User: The target is a bacterial GIY-YIG domain-containing protein: MYTVYILQNQTTQRHYIGHTKDLKHRLNRHNTGRNVSTKSSGKWAVVYRETFSDKKNAWTRETQIKKYKGGEAFKKLLQ

The starting antibody Fv, numbered sequentially along each chain: VH: QVQLVQSGAEVKKPGASVKVSCKASGYDFTFYYLHWVRQAPGQRLEWMGDINPLLDEAGYNQKFKGRVTITRDTSASTAYMELSSLRSEDTAVYYCARLPLAYRLSWGQGTLVTVSS VL: DIVMTQSPLSLPVTPGEPASISCRSRQSEKYRKYLKLLAWYLQKPGQSPQLLIYKVSNRASGVPDRFSGSGSGTDFTLKISRVEAEDVGVYYCFQNAGGRLTFGGGTKLEIK

Computed backbone of the complex, before any changes:
């Protein structure tokens, strides 16, 4: 199972979008500063997840969400 | 709709412990940090700590020097705050709160804990 | 660490008159960037705090326009142009710095 996820920074409200087979492990990496994209930003929390049986569909969905660029479609997703 | 419902008021003696619960509904409990904040009579709001429910990882205000333990039960969508070695100055209303935006807290109704000898 | 100091601590006001509350933050340089998110809360008797102002100067939904916020750097002000009876309670400035939540000491507004 693959999980497409959105993280939100506790303080800045910045978002990070990715996919993983192990959401708990991936979130821990983000919060311990081992992921370059999020390492300087402090505490992150999951605010969205969506599961897929195959990686290609997860990758496609992640890419689609990134293309929202924080617009109305993105905001509706996090409602 | 998002709701945080806390356990009822408690009366305790000095030296005892108290465990306050906070049941969440209206969202995936593993999303967002949950925070604990207290307010003694006539005093400021004071942050006690938080928890990431997915990771089961808690962070604490140093002031409490290991007297506070924050835990959760994901199957019950419930967070807990336990404060040990109670003293009279621990008499306060204890709140859980969710922080969906950097500046906006969604609060539970509060739990009065009274410590009297 | 982060310390937020409010003044005055007690503010008796005649209805219809203005009120002004100040908040000063002391903190390490790495946390100063979060001060642009400074918020104000009102706690009415027997209630949990409710958001009044966010990001220094933006009113939360349903907050009357007699409330305004301003400030820059480490100094912030909440103003009420004409105090009404329903405005009584304790006002707090609030900062979220990396998940550490800090409140000012509070200002009790009373009708007098």
């Amino acid at each position: 199972m693959y999980t497409v996820y959105i993280l939100q920074n506790q303080t800045t409200q910045r978002h990070y979008i990715g996919h993983t087979k192990d959401l708990k492990h991936r979130l821990n990496r983000h919060n311990t500063g081992r992921n370059v994209s999020t390492k300087s930003s402090g505490k992150w929390a999951v605010v969205y997840r969506e599961t897929f049986s195959d990686k290609k569909n997860a990758w496609t969905r992640e890419t689609q969400i990134k293309k929202y660029k924080g617009g109305e479609a993105f905001k509706k997703l996090l409602q | 709709q998002v709701q945080l419902v806390q356990s009822g008021a408690e009366v305790k003696k000095p030296g005892a412990s108290v465990k306050v619960s906070c049941k969440a509904s209206g969202y995936d409990f593993t999303f967002y940090y949950l925070h604990w904040v207290r307010q003694a009579p006539g005093q400021r709001l004071e942050w006690m700590g938080d928890i990431n429910p997915l990771l089961d990882e808690a962070g604490y205000n140093q002031k409490f020097k290991g007297r506070v333990t924050i835990t959760r039960d994901t199957s019950a969508s419930t967070a807990y705050m336990e404060l040990s070695s109670l003293r009279s100055e621990d008499t306060a209303v204890y709140y859980c709160a969710r922080l969906p935006l950097a500046y906006r807290l969604s609060w539970g109704q509060g739990t009065l804990v009274t410590v009297s000898s | 660490d982060i310390v937020m100091t409010q003044s005055p601590l007690s503010l008796p006001v005649t209805p219809g008159e203005p009120a002004s509350i100040s908040c000063r933050s002391r903190q390490s340089e790495k946390y100063r960037k979060y001060l642009k998110l400074l918020a104000w809360y009102l706690q009415k008797p027997g209630q949990s705090p409710q958001l009044l102002i966010y990001k220094v100067s933006n009113r939360a939904s349903g907050v009357p326009d007699r409330f305004s916020g301003s400030g820059s750097g480490t100094d912030f002000t909440l103003k009420i142009s004409r105090v009404e009876a329903e405005d009584v309670g304790v006002y707090y400035c609030f900062q979220n710095a990396g998940g550490r939540l800090t409140f000012g000491g509070g200002t009790k507004l009373e009708i007098k």

Every structure and outcome here is a computed prediction, not a laboratory measurement.

Round 1 is heavy-chain T30->E in CDR-H1, where threonine hydrogen-bonds to target R49. Is the predicted effect on affinity enhancing, neutral or detrimental?

Advisor: Enhancing, so this becomes the incumbent. E30 forms a salt bridge with R49, and the charge pairing probably outweighs contacts lost with target L27 and Q13.

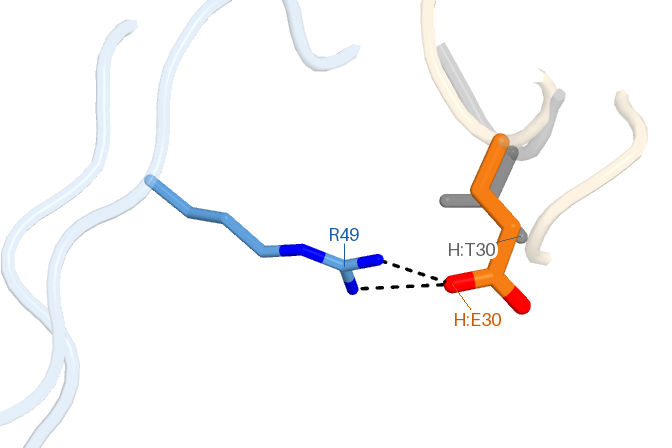
Heavy-chain T30->E beside target R49, with the old side chain gray, the new one orange and target residues blue. Throughout, dashed lines are the polar contacts of just the one model drawn; the discussion ignores those that don't recur across predictions.

User: Round 2 is heavy-chain L55->I + light-chain G99->S. L55, in CDR-H2, rests against target helix residues K24 and L27; G99, in CDR-L3, has no consistent contact. Is this predicted to be favourable?

Advisor: No, strongly unfavourable. No reliable pose emerges, so contacts cannot explain it or assign blame.

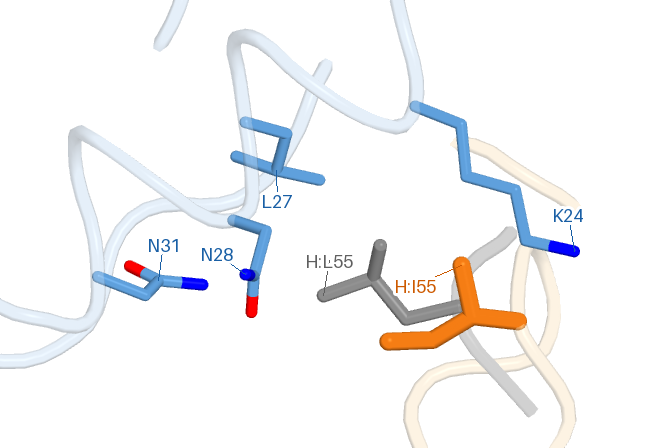
Heavy-chain L55->I, overlaid on the earlier pose, with target K24, L27, N28 and N31.

User: Round 3 is heavy-chain F31->V + Y32->T + Y33->L. F31 covers the target strand from V46 to R49, Y32 pairs backbones with V46, and Y33 contacts Q10, N31, K43 and A45. How does the variant rank?

Advisor: About level in predicted binding, so the incumbent stays. Contacts with target Y48, N31 and K43 go, but the backbone pairing survives and the light chain gains packing on T11 and Q13, which may compensate.

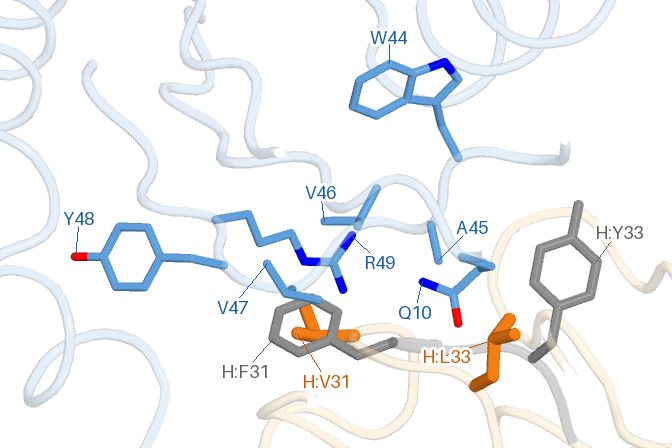
Heavy-chain F31->V + Y33->L with target Q10 and W44 through R49.

User: Round 4 is light-chain N96->V in CDR-L3, where asparagine hydrogen-bonds to the backbone of target Q10. Is modelled complex formation favoured or disfavoured?

Advisor: Heavily disfavoured, with no dependable pose. Valine's side chain cannot hydrogen-bond, and in this setting apparently nothing makes up for that.

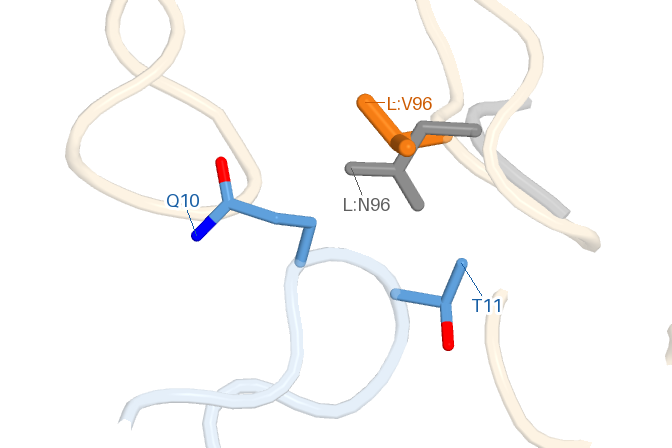
Light-chain N96->V with target Q10 and T11.

User: Round 5 is heavy-chain E30->T + P100->V + L101->S. E30 pairs with target R49, while the two CDR-H3 residues only graze Q8 and Q13. How would you classify the predicted effect?

Advisor: Enhancing, and all three carry forward. The salt bridge goes, but V100 makes a backbone hydrogen bond to target Q8, and heavy-chain A102 regains one to Q13. Replacing proline frees a backbone NH, which may help, though no substitution is isolated.

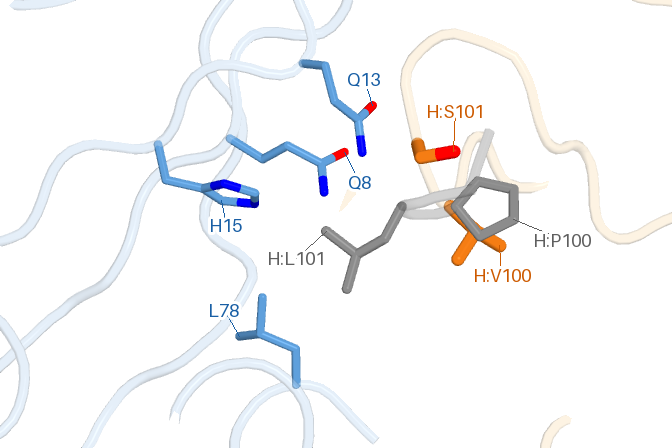
Heavy-chain P100->V + L101->S with target Q8, Q13, H15 and L78.

User: Round 6 is heavy-chain A102->K + light-chain N96->V + A97->P. A102 contacts target T11 and Q13, N96 contacts Q10 and T11, and A97 has no regular partner. Is the change predicted to help?

Advisor: Yes, and it becomes the incumbent. K102 keeps the backbone bond to target Q13, V96 bonds through its backbone to T11, and heavy-chain Y103 now engages both. The valine that hurt alone is accommodated here, perhaps because its companions reshape the loops.

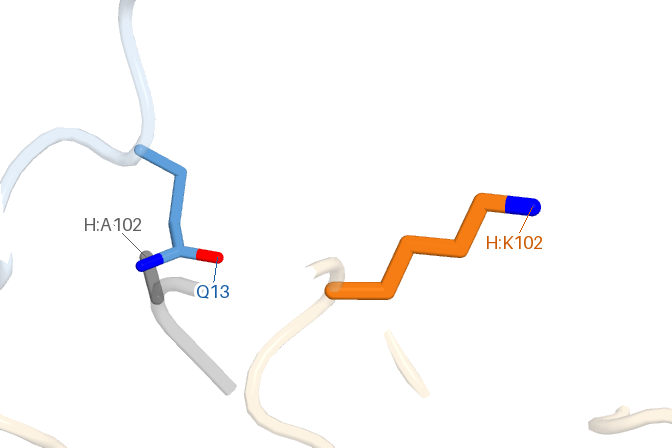
Heavy-chain A102->K near target Q13, with the old binder overlaid on the new pose.

User: Round 7 is heavy-chain Y32->L + L54->W + Y103->P. Y32 contacts target V46 and V47, L54 sits on L23 and L27, and Y103 bonds to T11 and Q13. Where does this rank?

Advisor: Far below the incumbent in predicted binding. L32 keeps its contacts and W54 finds target L23, K24 and R49, but CDR-H3 loses its hydrogen bonds to Q8, T11 and Q13. Proline, lacking a backbone NH, is a plausible culprit.

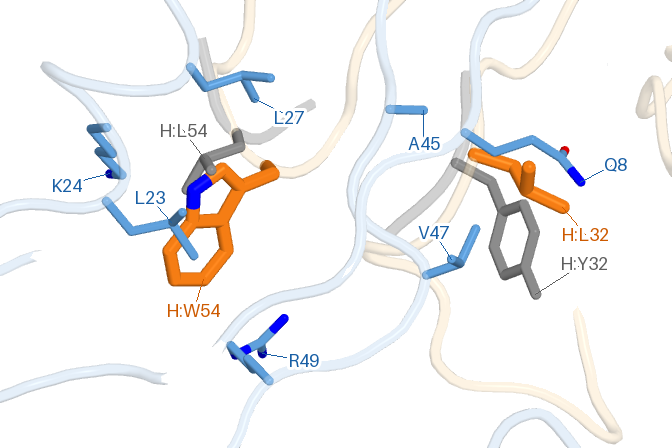
Heavy-chain Y32->L + L54->W with target L23, K24, L27, V47 and R49.

User: Round 8 is heavy-chain Y33->N + D50->E. Y33 lies against target Q10, K43 and A45 and bonds to N31; D50, in CDR-H2, salt-bridges K43. Does the prediction favour the complex?

Advisor: It strongly disfavours it, giving no trustworthy pose. Shrinking one neighbour of target K43 while lengthening another may spoil the fit.

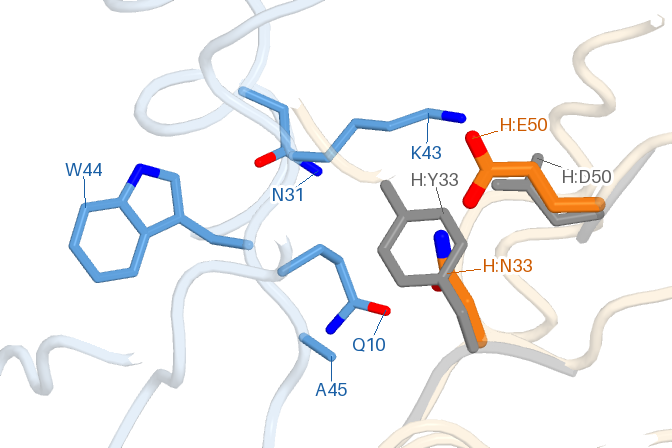
Heavy-chain Y33->N + D50->E, overlaid on the earlier pose, with target Q10, N31, K43 and A45.

User: Round 9 is light-chain Y31->L + G99->L. Y31, in CDR-L1, has no stable contact, while G99 now has a backbone bond to target T11. What is the expected effect on affinity?

Advisor: Severely detrimental. L99 touches target K43 instead of T11, and heavy-chain N52 loses its bond to W44. This turn may need glycine's small size, though L31 could contribute.

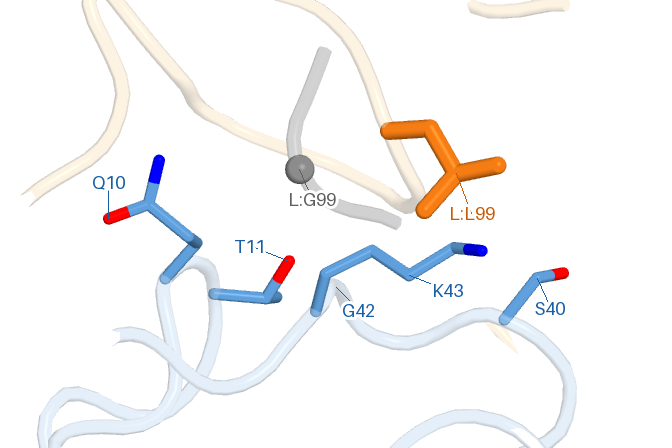
Light-chain G99->L with target Q10, T11 and K43.

User: Round 10 is heavy-chain N52->Q + K102->T + light-chain G99->E. These positions hydrogen-bond to target W44, Q13 and T11, respectively. Is that favourable for predicted binding?

Advisor: No, very unfavourable. T102 keeps its bond, but Q52 loses target W44 and E99 trades T11 for G42 and K43. Backbone pairing with V46 shifts from heavy-chain Y32 to F31, suggesting that the interface slips.

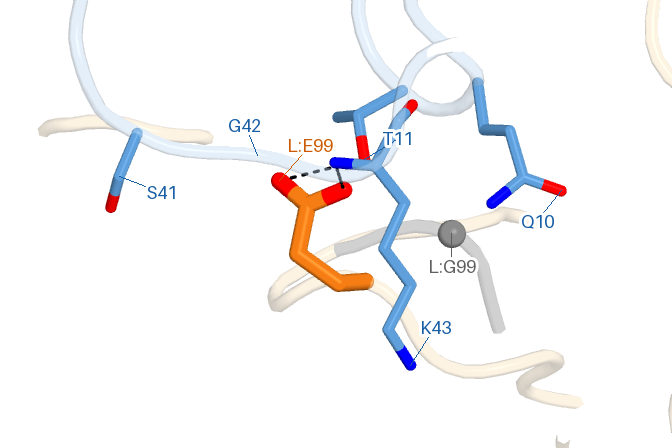
Light-chain G99->E with target T11, G42 and K43.

User: Round 11 is heavy-chain S101->Q, where serine only brushes target Q8 and Q13. How does it compare with the incumbent?

Advisor: It is predicted to fall far below, without a convincing pose. The longer side chain may not fit the loop as it currently stands.

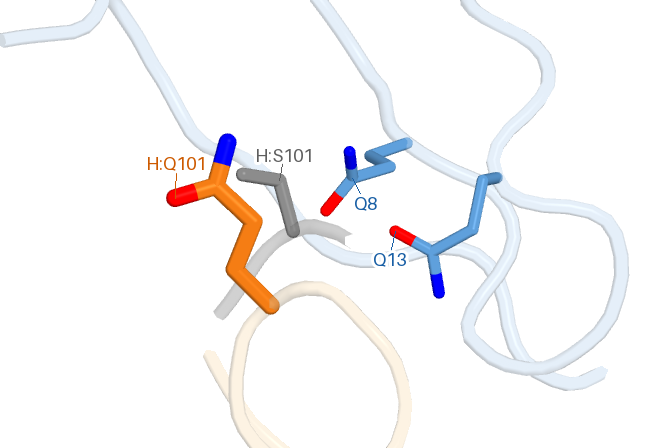
Heavy-chain S101->Q with target Q8 and Q13.

User: Round 12 is heavy-chain Y33->W + light-chain K30->R. Y33 contacts target Q10, N31, K43 and A45; K30, in CDR-L1, touches nothing consistently. Is modelled association favoured?

Advisor: Disfavoured. W33 keeps the packing and bonds to target W44 instead of N31, while R30 skims K39. Heavy-chain N52 and V100 lose their bonds to W44 and Q8, possibly displaced by the larger ring.

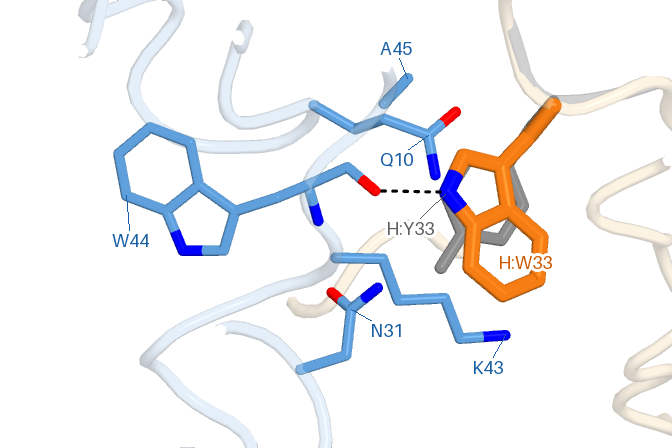
Heavy-chain Y33->W with target Q10, N31, K43, W44 and A45.

User: Round 13 is heavy-chain D28->Q + D50->E + E57->S. D28 and D50 salt-bridge target R49 and K43, and E57 grazes N28. Enhancing, neutral or detrimental in the prediction?

Advisor: Strongly detrimental. E50 keeps its salt bridge, but neutral Q28 hardly reaches target R49, and CDR-H3 loses backbone bonds to Q8 and Q13. Removing acids opposite a basic surface probably contributes.

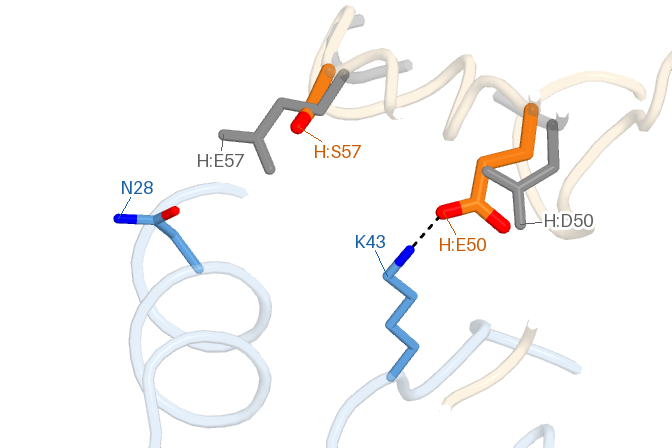
Heavy-chain D50->E + E57->S with target N28 and K43.

User: Round 14 is heavy-chain L55->Y + S101->T + light-chain V96->L. L55 lies on target K24, L27 and N28, S101 lightly touches Q8 and Q13, and V96 bonds to T11. Is this expected to benefit binding?

Advisor: No, it is predicted to be much worse, with no credible pose. All three side chains grow, so crowding is possible, but the cause is unresolved.

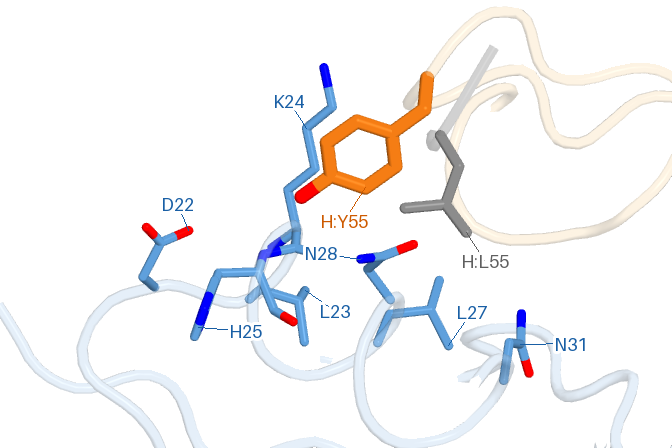
Heavy-chain L55->Y, overlaid on the earlier pose, with target K24, L27, N28 and N31.

User: Round 15 is heavy-chain L55->I + Y103->H. L55 contacts target K24, L27 and N28; Y103 both packs against and bonds to T11 and Q13. What is its predicted rank?

Advisor: Far below the incumbent. The hydrogen bonds remain, but I55 loses target N28 and H103 loses packing on T11. Poorer shape matching may matter, though these small losses hardly explain the drop.

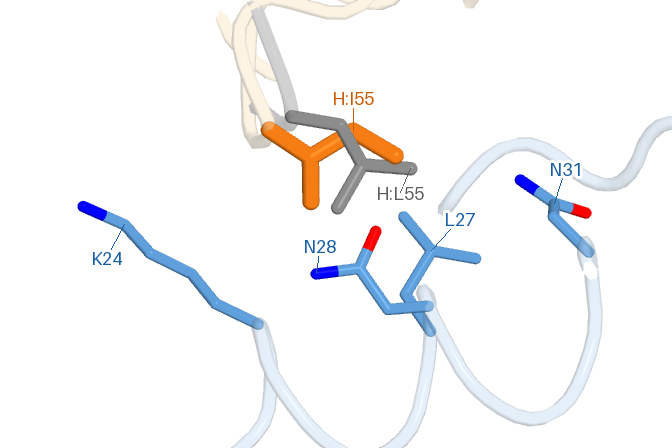
Heavy-chain L55->I with target K24, L27, N28 and N31.

User: Round 16 is heavy-chain V100->G + S101->Q. V100 has a backbone bond to target Q8, and S101 barely reaches Q8 and Q13. Is complex formation predicted to gain or lose?

Advisor: It gains, making this the incumbent. G100 bonds through its backbone to target Q8 and Q13, while Q101 hydrogen-bonds to Q8 and H15 and packs against L78. Heavy-chain Y103 adds a bond to T12, although N52 loses W44. Since Q101 hurt beside valine, glycine probably supplies the room or flexibility it needs.

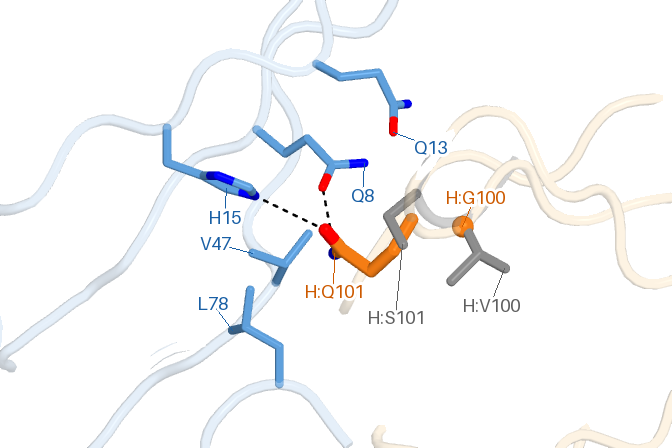
Heavy-chain V100->G + S101->Q with target Q8, Q13, H15 and L78.

User: Round 17 is heavy-chain Y33->Q + D50->Q. Y33 rests on target Q10, K43 and A45, and D50 pairs with K43. How do you classify the predicted effect?

Advisor: Detrimental. Q33 retains only target Q10, Q50 has no lasting contact, and heavy-chain Y103 loses packing on T11. Giving up both the ring and the charge around K43 is the likely cost.

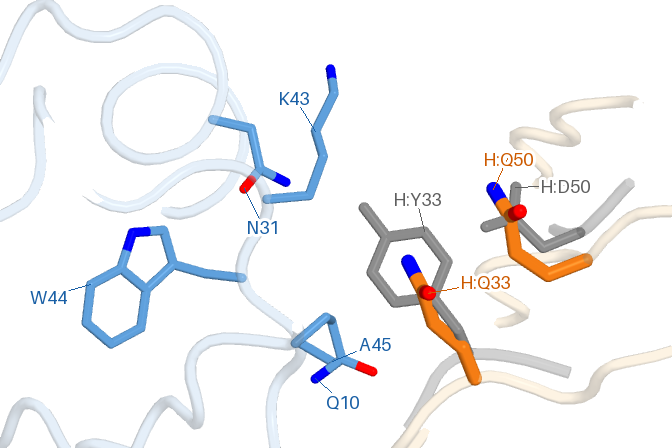
Heavy-chain Y33->Q + D50->Q with target Q10, K43 and A45.

User: Which design is best overall?

Advisor: The round 16 design, with a confidently modelled interface and far better predicted binding than the start. It carries heavy-chain P100->G + L101->Q + A102->K and light-chain N96->V + A97->P: VH: QVQLVQSGAEVKKPGASVKVSCKASGYDFTFYYLHWVRQAPGQRLEWMGDINPLLDEAGYNQKFKGRVTITRDTSASTAYMELSSLRSEDTAVYYCARLGQKYRLSWGQGTLVTVSS VL: DIVMTQSPLSLPVTPGEPASISCRSRQSEKYRKYLKLLAWYLQKPGQSPQLLIYKVSNRASGVPDRFSGSGSGTDFTLKISRVEAEDVGVYYCFQVPGGRLTFGGGTKLEIK

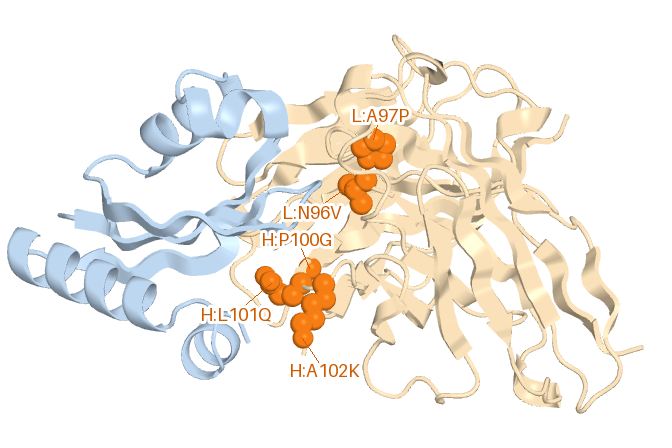
The final complex, target pale blue and binder pale orange, with side chains that differ from the start as orange spheres.

User: What does this target want from a binder?

Advisor: The predictions favour hydrogen bonds, many through backbone, to target Q8, T11 through Q13, and H15. Heavy-chain G100, Q101, K102 and Y103 supply them alongside light-chain V96, G98 and G99. Q101 and V96 suit this site only with their accompanying substitutions.

Elsewhere they favour short acids at heavy-chain 28 and 50 facing target R49 and K43, and leucines at 54 and 55 against the helix. Heavy-chain 31 to 33 should preserve packing and backbone pairing along the V46 strand, where smaller side chains are tolerated as a set.

Changes to avoid, though mostly judged in combinations, are adding a side chain at light-chain 99, replacing heavy-chain D28, D50, L55 or Y103, and putting tryptophan or a small polar amide at heavy-chain 33.